User: The target is a putative zinc ribbon domain-containing protein from bacteria, possibly a single domain of it, and the design is an 88-residue minibinder.

Target: MATQQAPVCEACGMPMQTAEEHGGGDVSNPRCKYCTNPDGSFRTYDEVFEGLVQALVAGMVPGFGKLSREEAEQRAHYIDSLPAWAGRGS

Starting design: MSVKELKEILKKEIQEYFKNGIEYVEEQDGKEAEETKKELEDMEIEAMQLFDEVDDDEDNKQKLRQIKQDAYRRGFNVFFAFIMQQKS

Computed backbone of the complex, before any changes:
Amino acid sequence: MATQQAPVCEACGMPMQTAEEHGGGDVSNPRCKYCTNPDGSFRTYDEVFEGLVQALVAGMVPGFGKLSREEAEQRAHYIDSLPAWAGRGS
Amino acid sequence: MSVKELKEILKKEIQEYFKNGIEYVEEQDGKEAEETKKELEDMEIEAMQLFDEVDDDEDNKQKLRQIKQDAYRRGFNVFFAFIMQQKS
Repeated sequence: MATQQAPVCEACGMPMQTAEEHGGGDVSNPRCKYCTNPDGSFRTYDEVFEGLVQALVAGMVPGFGKLSREEAEQRAHYIDSLPAWAGRGS
Repeated sequence: MSVKELKEILKKEIQEYFKNGIEYVEEQDGKEAEETKKELEDMEIEAMQLFDEVDDDEDNKQKLRQIKQDAYRRGFNVFFAFIMQQKS
């Protein structure tokens, strides 16, 4: 039960344990359904970052509780090292 | 900590998690917000039922933790999908 080999979304880092959690239900999509638009295009950095900030402020990211906007902005920067965005800051 | 004590702690954590999401969505307008609220409410009810079905046998701690992890994952999926849809 405790295996941790599920791929993670290259844009937000969330594990994708089922095909439906991949964008478009396609296991070859390296991004999750939240970071893929309904038409198959990818969400932008600003969209993913702000979405994570809002989820953190709302208290809906497990393990964090409700954060201030300022704290959420600091925590959401964890995505900057993920493959989708790693070229942005270089 | 006993299985009974762990169950109560985890139920409280899950109740607070879904309450947070429901409160956020209640402040939003639209059919998608109403659908998301219902999904979160249903997921909370299902999680509480799953917790209640677990006997207080001390071998069941990992099953309780798995119920929590699954509830968090499913709730986040629904909530974040709603957020991303509203921000597009």

How does the binder sit?

Expert: Its third helix supplies most of the interface. Binder F76, F79, F80, I83 and M84 cover a largely nonpolar target surface that includes M14, Y34, G51, L52, A55 and M60. Binder Y72 rests on target P62, while R73 and N77 make polar contacts with target E21. From the first helix, Y17 hydrogen-bonds to the backbone of target M60, and Y24 lies against target A58. All structures and binding changes here are computed, with no measurement to confirm them.

User: Call the best design so far the parent. How does A81G alter its interaction with the target?

Expert: The predicted interaction is enhanced, so this variant becomes the parent. Position 81, in the third helix, only grazes target Y34 as either alanine or glycine. Dropping the methyl group may let the helix settle closer, but the contacts do not explain the gain.

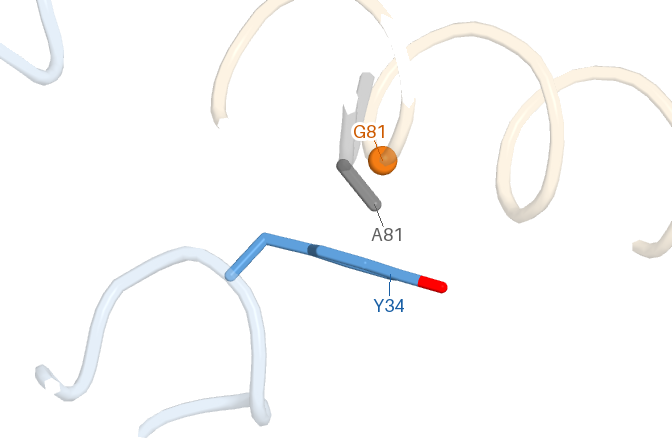
A81G beside target Y34, with the old side chain in gray, the new one in orange and target residues in blue. Dashes in these pictures mark polar contacts in a single prediction; some don't hold up in repeat predictions, and the text doesn't count them.

User: What is the binding consequence of N77I?

Expert: Negligible, as predicted, and the parent stays. The asparagine hydrogen-bonds to target E21 and Y34. Isoleucine cannot, and leans on target M14 instead, while binder R73 gains a hydrogen bond to target Q17. The gains plausibly offset the losses.

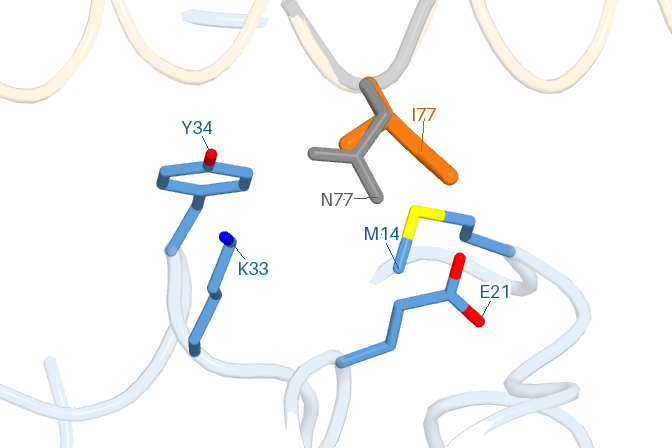
N77I with target M14, E21, K33 and Y34.

User: What's the binding outcome of G81F with I83Y?

Expert: A large predicted reduction, so neither is kept. Phenylalanine presses against target Y34, which glycine hardly reaches. Tyrosine retains the isoleucine's contacts with target G51 and Q54 and adds E50. Two bulky rings may crowd the helix despite the extra contact, though their effects cannot be separated.

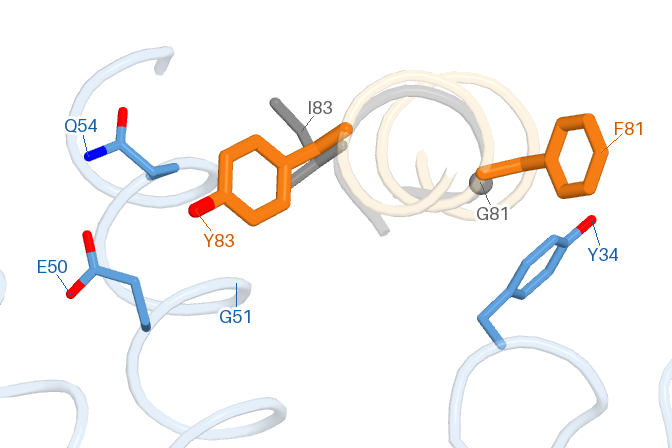
G81F and I83Y with target Y34, E50, G51 and Q54.

User: Can you tell me whether F79P with F80V damages the interface?

Expert: Yes, predicted binding suffers badly, and the parent stands. Binder F79 covers target A55, A58 and M60, and F80 covers Y34, G51 and L52. In the variant, proline meets Y34 and valine meets M60, a swap that suggests the helix has shifted. Both rings are gone, and proline also tends to disrupt helices.

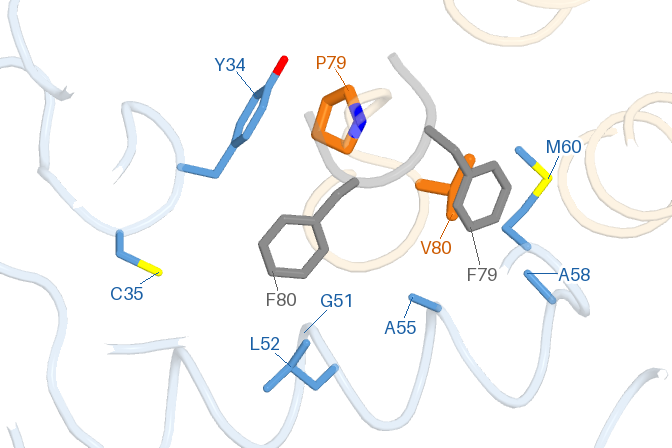
F79P and F80V with target Y34, G51, L52, A55, A58 and M60.

User: Y72L with N77M would impair recognition of the target. True?

Expert: Not true; predicted recognition improves, and both enter the parent. Leucine keeps the tyrosine's contact with target P62. Methionine gives up the asparagine's hydrogen bonds but lies across target M14, E21, C32 and Y34. Binder R73 gains hydrogen bonds to target Q17 and the P15 backbone, and F80 reaches target C35, while Y17 loses target P62. A long, flexible side chain may fill the space at 77 well, but the credit belongs to the pair.

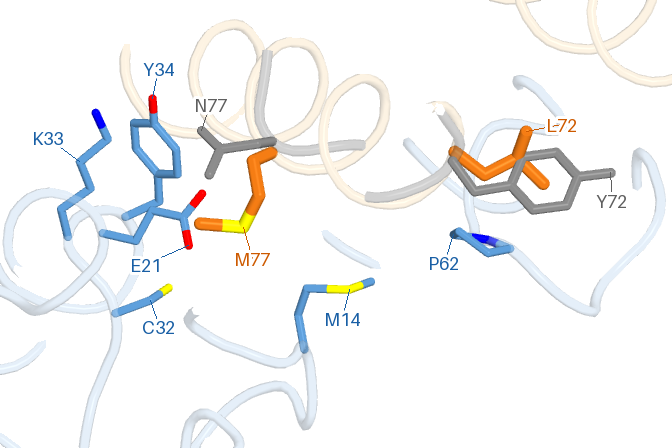
Y72L and N77M with target M14, E21, C32, Y34 and P62.

User: How does Y17V alter the interaction?

Expert: The modelled interaction is diminished, so tyrosine stays. Valine still touches target M60 but cannot hydrogen-bond to its backbone. Binder F76 also loses target L52 and P62, and new hydrogen bonds from binder N20 and Y24 apparently do not compensate. The tyrosine's reach and hydroxyl probably help secure this target loop.

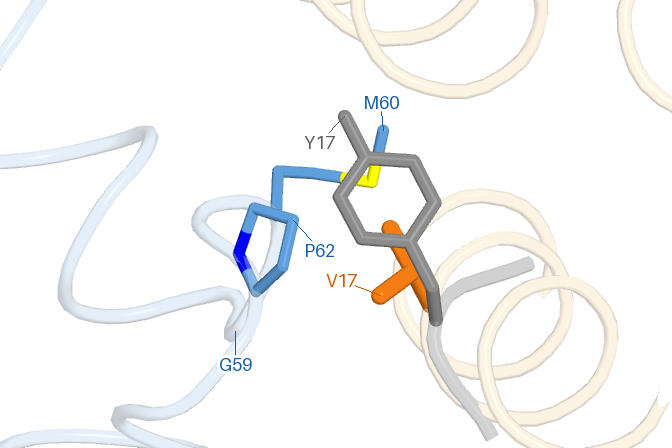
Y17V with target G59, M60 and P62.

User: Give me a verdict on the effect of G21W with Q85T.

Expert: Neutral, by prediction, and neither is adopted. Where glycine in the first helix scarcely meets target M60, tryptophan covers M60 and P62 and hydrogen-bonds to the M60 backbone. Binder Y17 loses its own hold on M60, so one aromatic seems simply to take over from another. Position 85 only brushes target R43 either way.

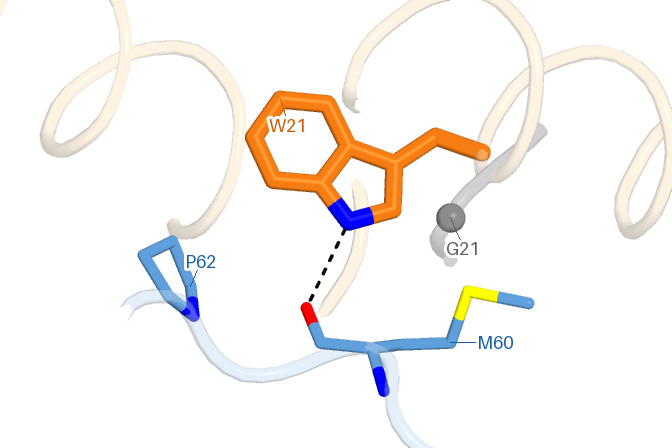
G21W with target M60 and P62.

User: What's the outcome of K7R with K87L?

Expert: A predicted improvement, and both carry forward. Position 7, in the first helix, has no lasting target contact with either residue. At 87, near the end of the third helix, leucine rests against target E50 as lysine does. Binder Y24 gains a hydrogen bond to target Q54, F80 reaches target C12 and M84 reaches target V48, while R73 loses its bond to the target P15 backbone. Leucine may seat the helix more snugly, but neither substitution is tested alone.

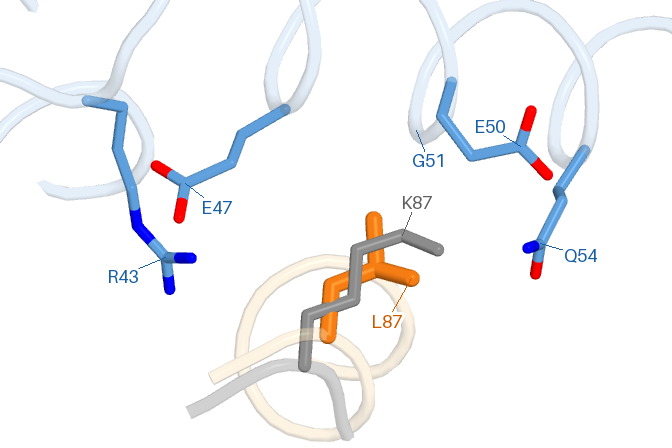
K87L with target R43, E47, E50, G51 and Q54.

User: Does Y17S with S88G damage the interface?

Expert: Yes, binding is expected to suffer greatly, and the parent is unchanged. Serine at 17 only skims target G59 and M60, losing the tyrosine's backbone hydrogen bond. Glycine at the binder's tip loses the hydrogen bond from S88 to target R43. The first loss echoes Y17V, though both may contribute.

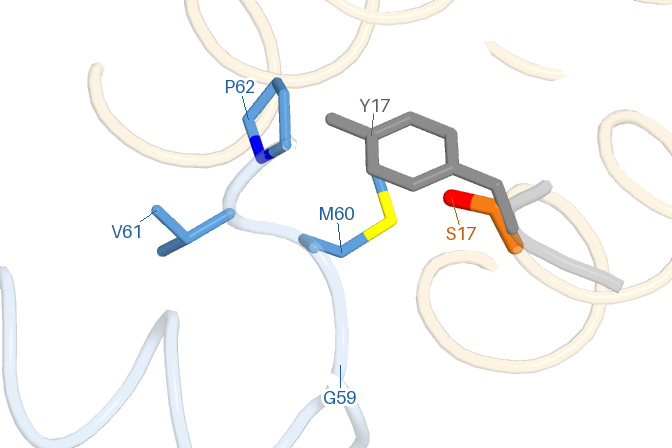
Y17S with target G59, M60, V61 and P62.

User: M84D with S88V would impair recognition. True?

Expert: True; predicted recognition is severely impaired, and both are dropped. Binder M84 nestles among target Y34, R43, E47 and V48, and its backbone hydrogen-bonds to R43. Aspartate keeps only R43, through a salt bridge, while valine at 88 loses the serine's bond to that arginine. A charge pair is probably poor payment for the methionine's packing, especially near acidic E47, though S88V may share the cost.

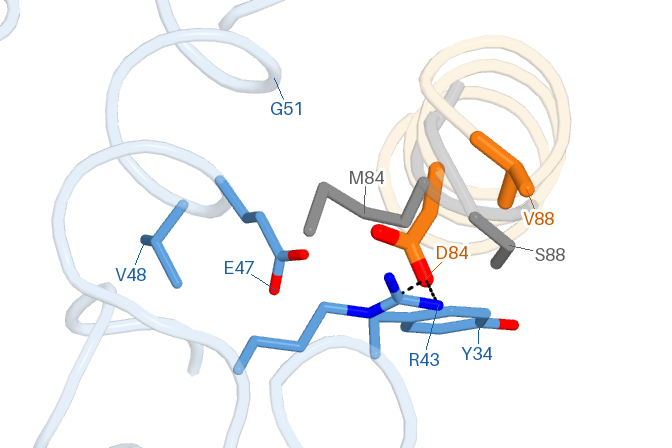
M84D and S88V with target Y34, R43, E47, V48 and G51.

User: How do G21E and F80L together alter the interaction?

Expert: It is greatly diminished in the prediction, so the parent remains. The binder's new glutamate makes fuller contact with target M60 than glycine does. Leucine at 80 keeps target G51 and L52 but loses C12, Y34 and C35. It seems too small to span the ring's pocket, although a charge beside M60 could also hurt.

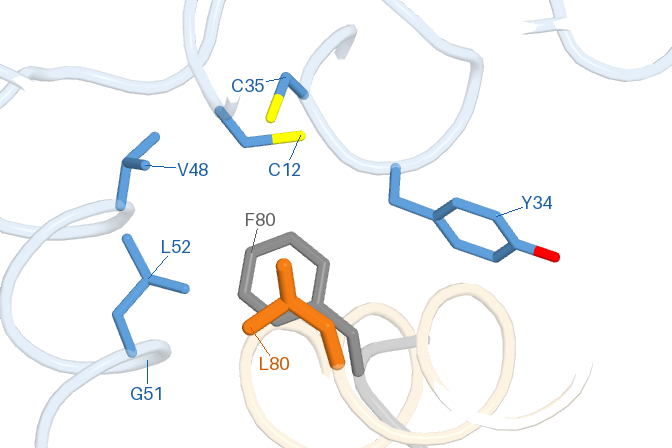
F80L with target C12, Y34, C35, G51 and L52.

User: A verdict on D70E with F79H?

Expert: Decline, as modelled, and neither is kept. Position 70, in the third helix, hardly reaches target Q17 with either acid. Histidine at 79 retains target M60 but loses A55 and A58, and binder M77 slips off target M14 and E21. A smaller, more polar ring plausibly suits the alanine patch less well, though it is not tested alone.

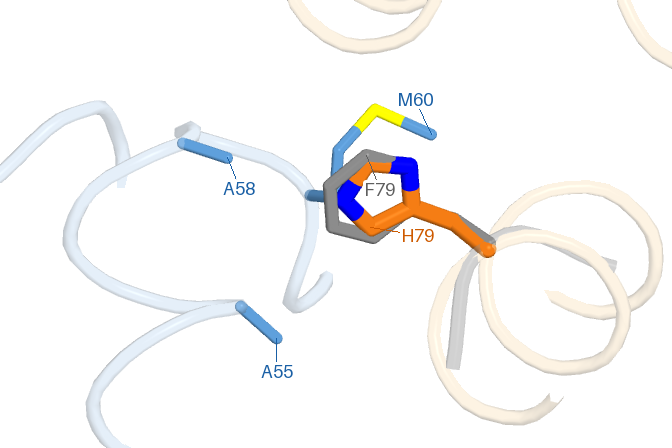
F79H with target A55, A58 and M60.

User: What's the binding outcome of L72V with G81M?

Expert: A steep predicted reduction, leaving the parent in place. Valine touches target P62 as leucine does. Methionine at 81 adds contact with target K33 and Y34, but neighboring binder F80 loses target C12 and C35. As with G81F, bulk here may push the helix away, though both observations involve a second substitution.

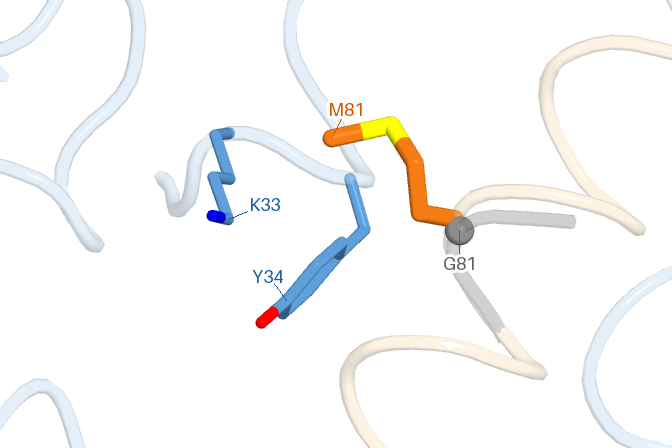
G81M with target K33 and Y34.

User: Can you tell me whether F80V alone damages the interface?

Expert: Yes, predicted binding suffers heavily, so phenylalanine stays. The ring touches target C12, Y34, C35, G51 and L52, whereas valine keeps only Y34. Binder R73 also loses its hydrogen bond to target Q17. This variant isolates position 80, and suggests that a small hydrophobic side chain leaves the pocket underfilled.

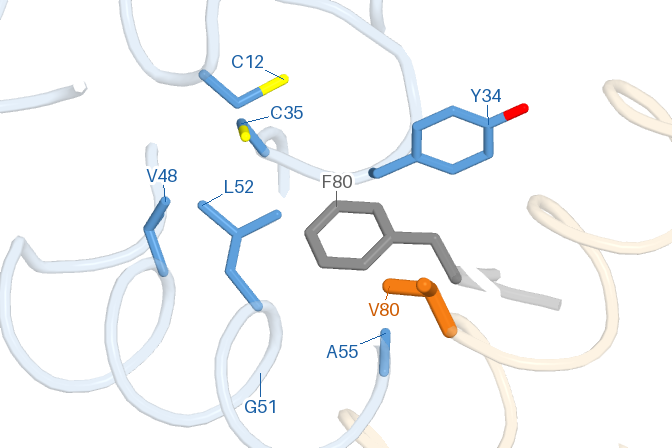
F80V with target C12, Y34, C35, G51 and L52.

User: L10A would impair recognition. True?

Expert: Not true; predicted recognition stays steady, and so does the parent. Neither side chain at this first-helix position makes sustained contact with the target, so there is little interface to lose.

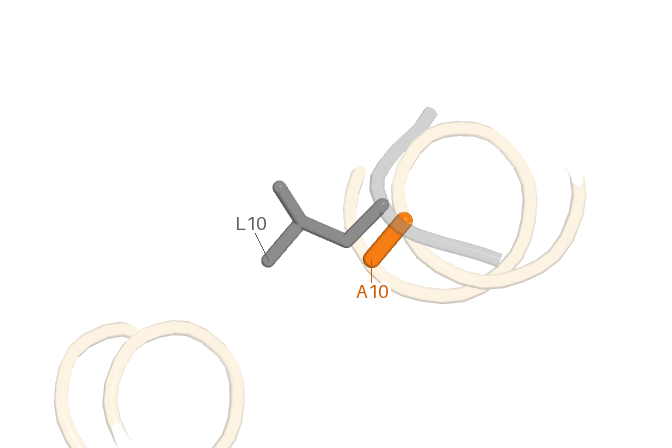
L10A, with no target residue close enough to draw.

User: How does E13A alter the interaction?

Expert: The computed interaction is essentially unaltered, and the parent keeps its glutamate. This first-helix position has no stable target contact before or after, so its charge appears to contribute little.

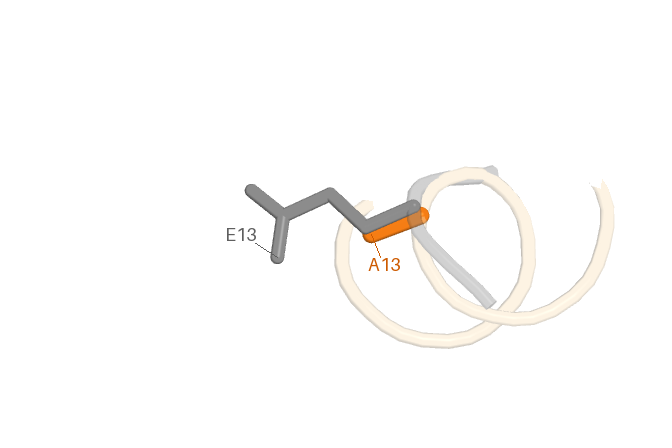
E13A, with no target residue near enough to show.

User: What is the consequence of Y24F with D70E?

Expert: Minimal, by prediction, and neither is adopted. Phenylalanine stays against target A58 but loses the tyrosine's hydrogen bond to Q54, which therefore looks dispensable. Position 70 again only grazes target Q17. Its apparent tolerance of glutamate points toward F79H as the cause of the earlier decline.

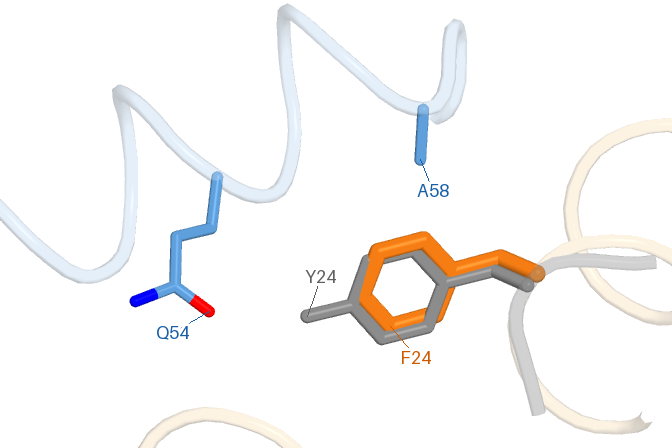
Y24F with target Q54 and A58.

User: What's the outcome of N20L with F80I?

Expert: A large predicted reduction, so both are discarded. Leucine in the first helix settles on target G59, which asparagine only brushes. Isoleucine at 80 keeps target Y34 and G51 but loses C12, C35 and L52. N20L may contribute, but the result resembles F80V alone, again suggesting an underfilled pocket.

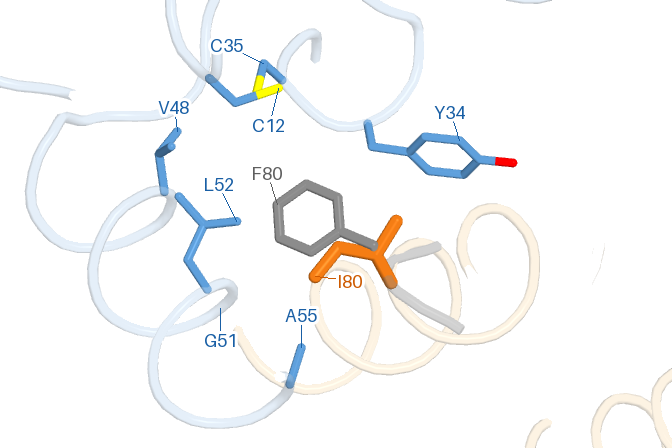
F80I with target C12, Y34, C35, G51 and L52.

User: Which design is best overall?

Expert: The one carrying K7R, Y72L, N77M, A81G and K87L. Its predicted binding is far better than that of the starting design, and its interface is modelled with confidence.

Final design: MSVKELREILKKEIQEYFKNGIEYVEEQDGKEAEETKKELEDMEIEAMQLFDEVDDDEDNKQKLRQIKQDALRRGFMVFFGFIMQQLS

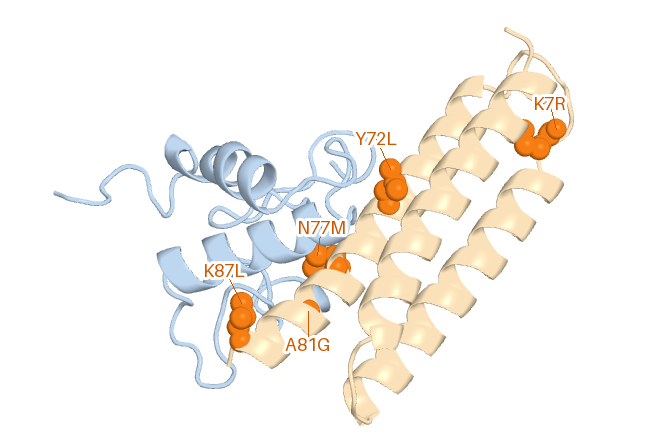
The whole final complex, with the target in pale blue, the binder in pale orange and side chains that differ from the start as orange spheres.

User: What does this target want from a binder?

Expert: The predictions favor a hydrophobic face on the third helix. The clearest preference is phenylalanine at 80, spanning target C12, Y34, C35, G51 and L52. With less direct evidence, they favor phenylalanine at 79 over target A55, A58 and M60, methionine at 84 beside target Y34 and V48, and glycine at 81. Leucine at 72 and 87 and methionine at 77 belong to favored pairs. Binder F76 and I83 complete the face, though neither is varied alone.

Around that face, the predictions favor tyrosine at 17 bonding to the target M60 backbone. The best design also keeps R73 paired with target E21 and S88 with target R43. Binder positions 10 and 13 tolerate alanine, and the hydroxyl at 24 seems optional.

They argue against shrinking the side chains at 80 or 17. From paired substitutions, they also caution against bulk at 81, tyrosine at 83, proline or histidine at 79, and aspartate at 84.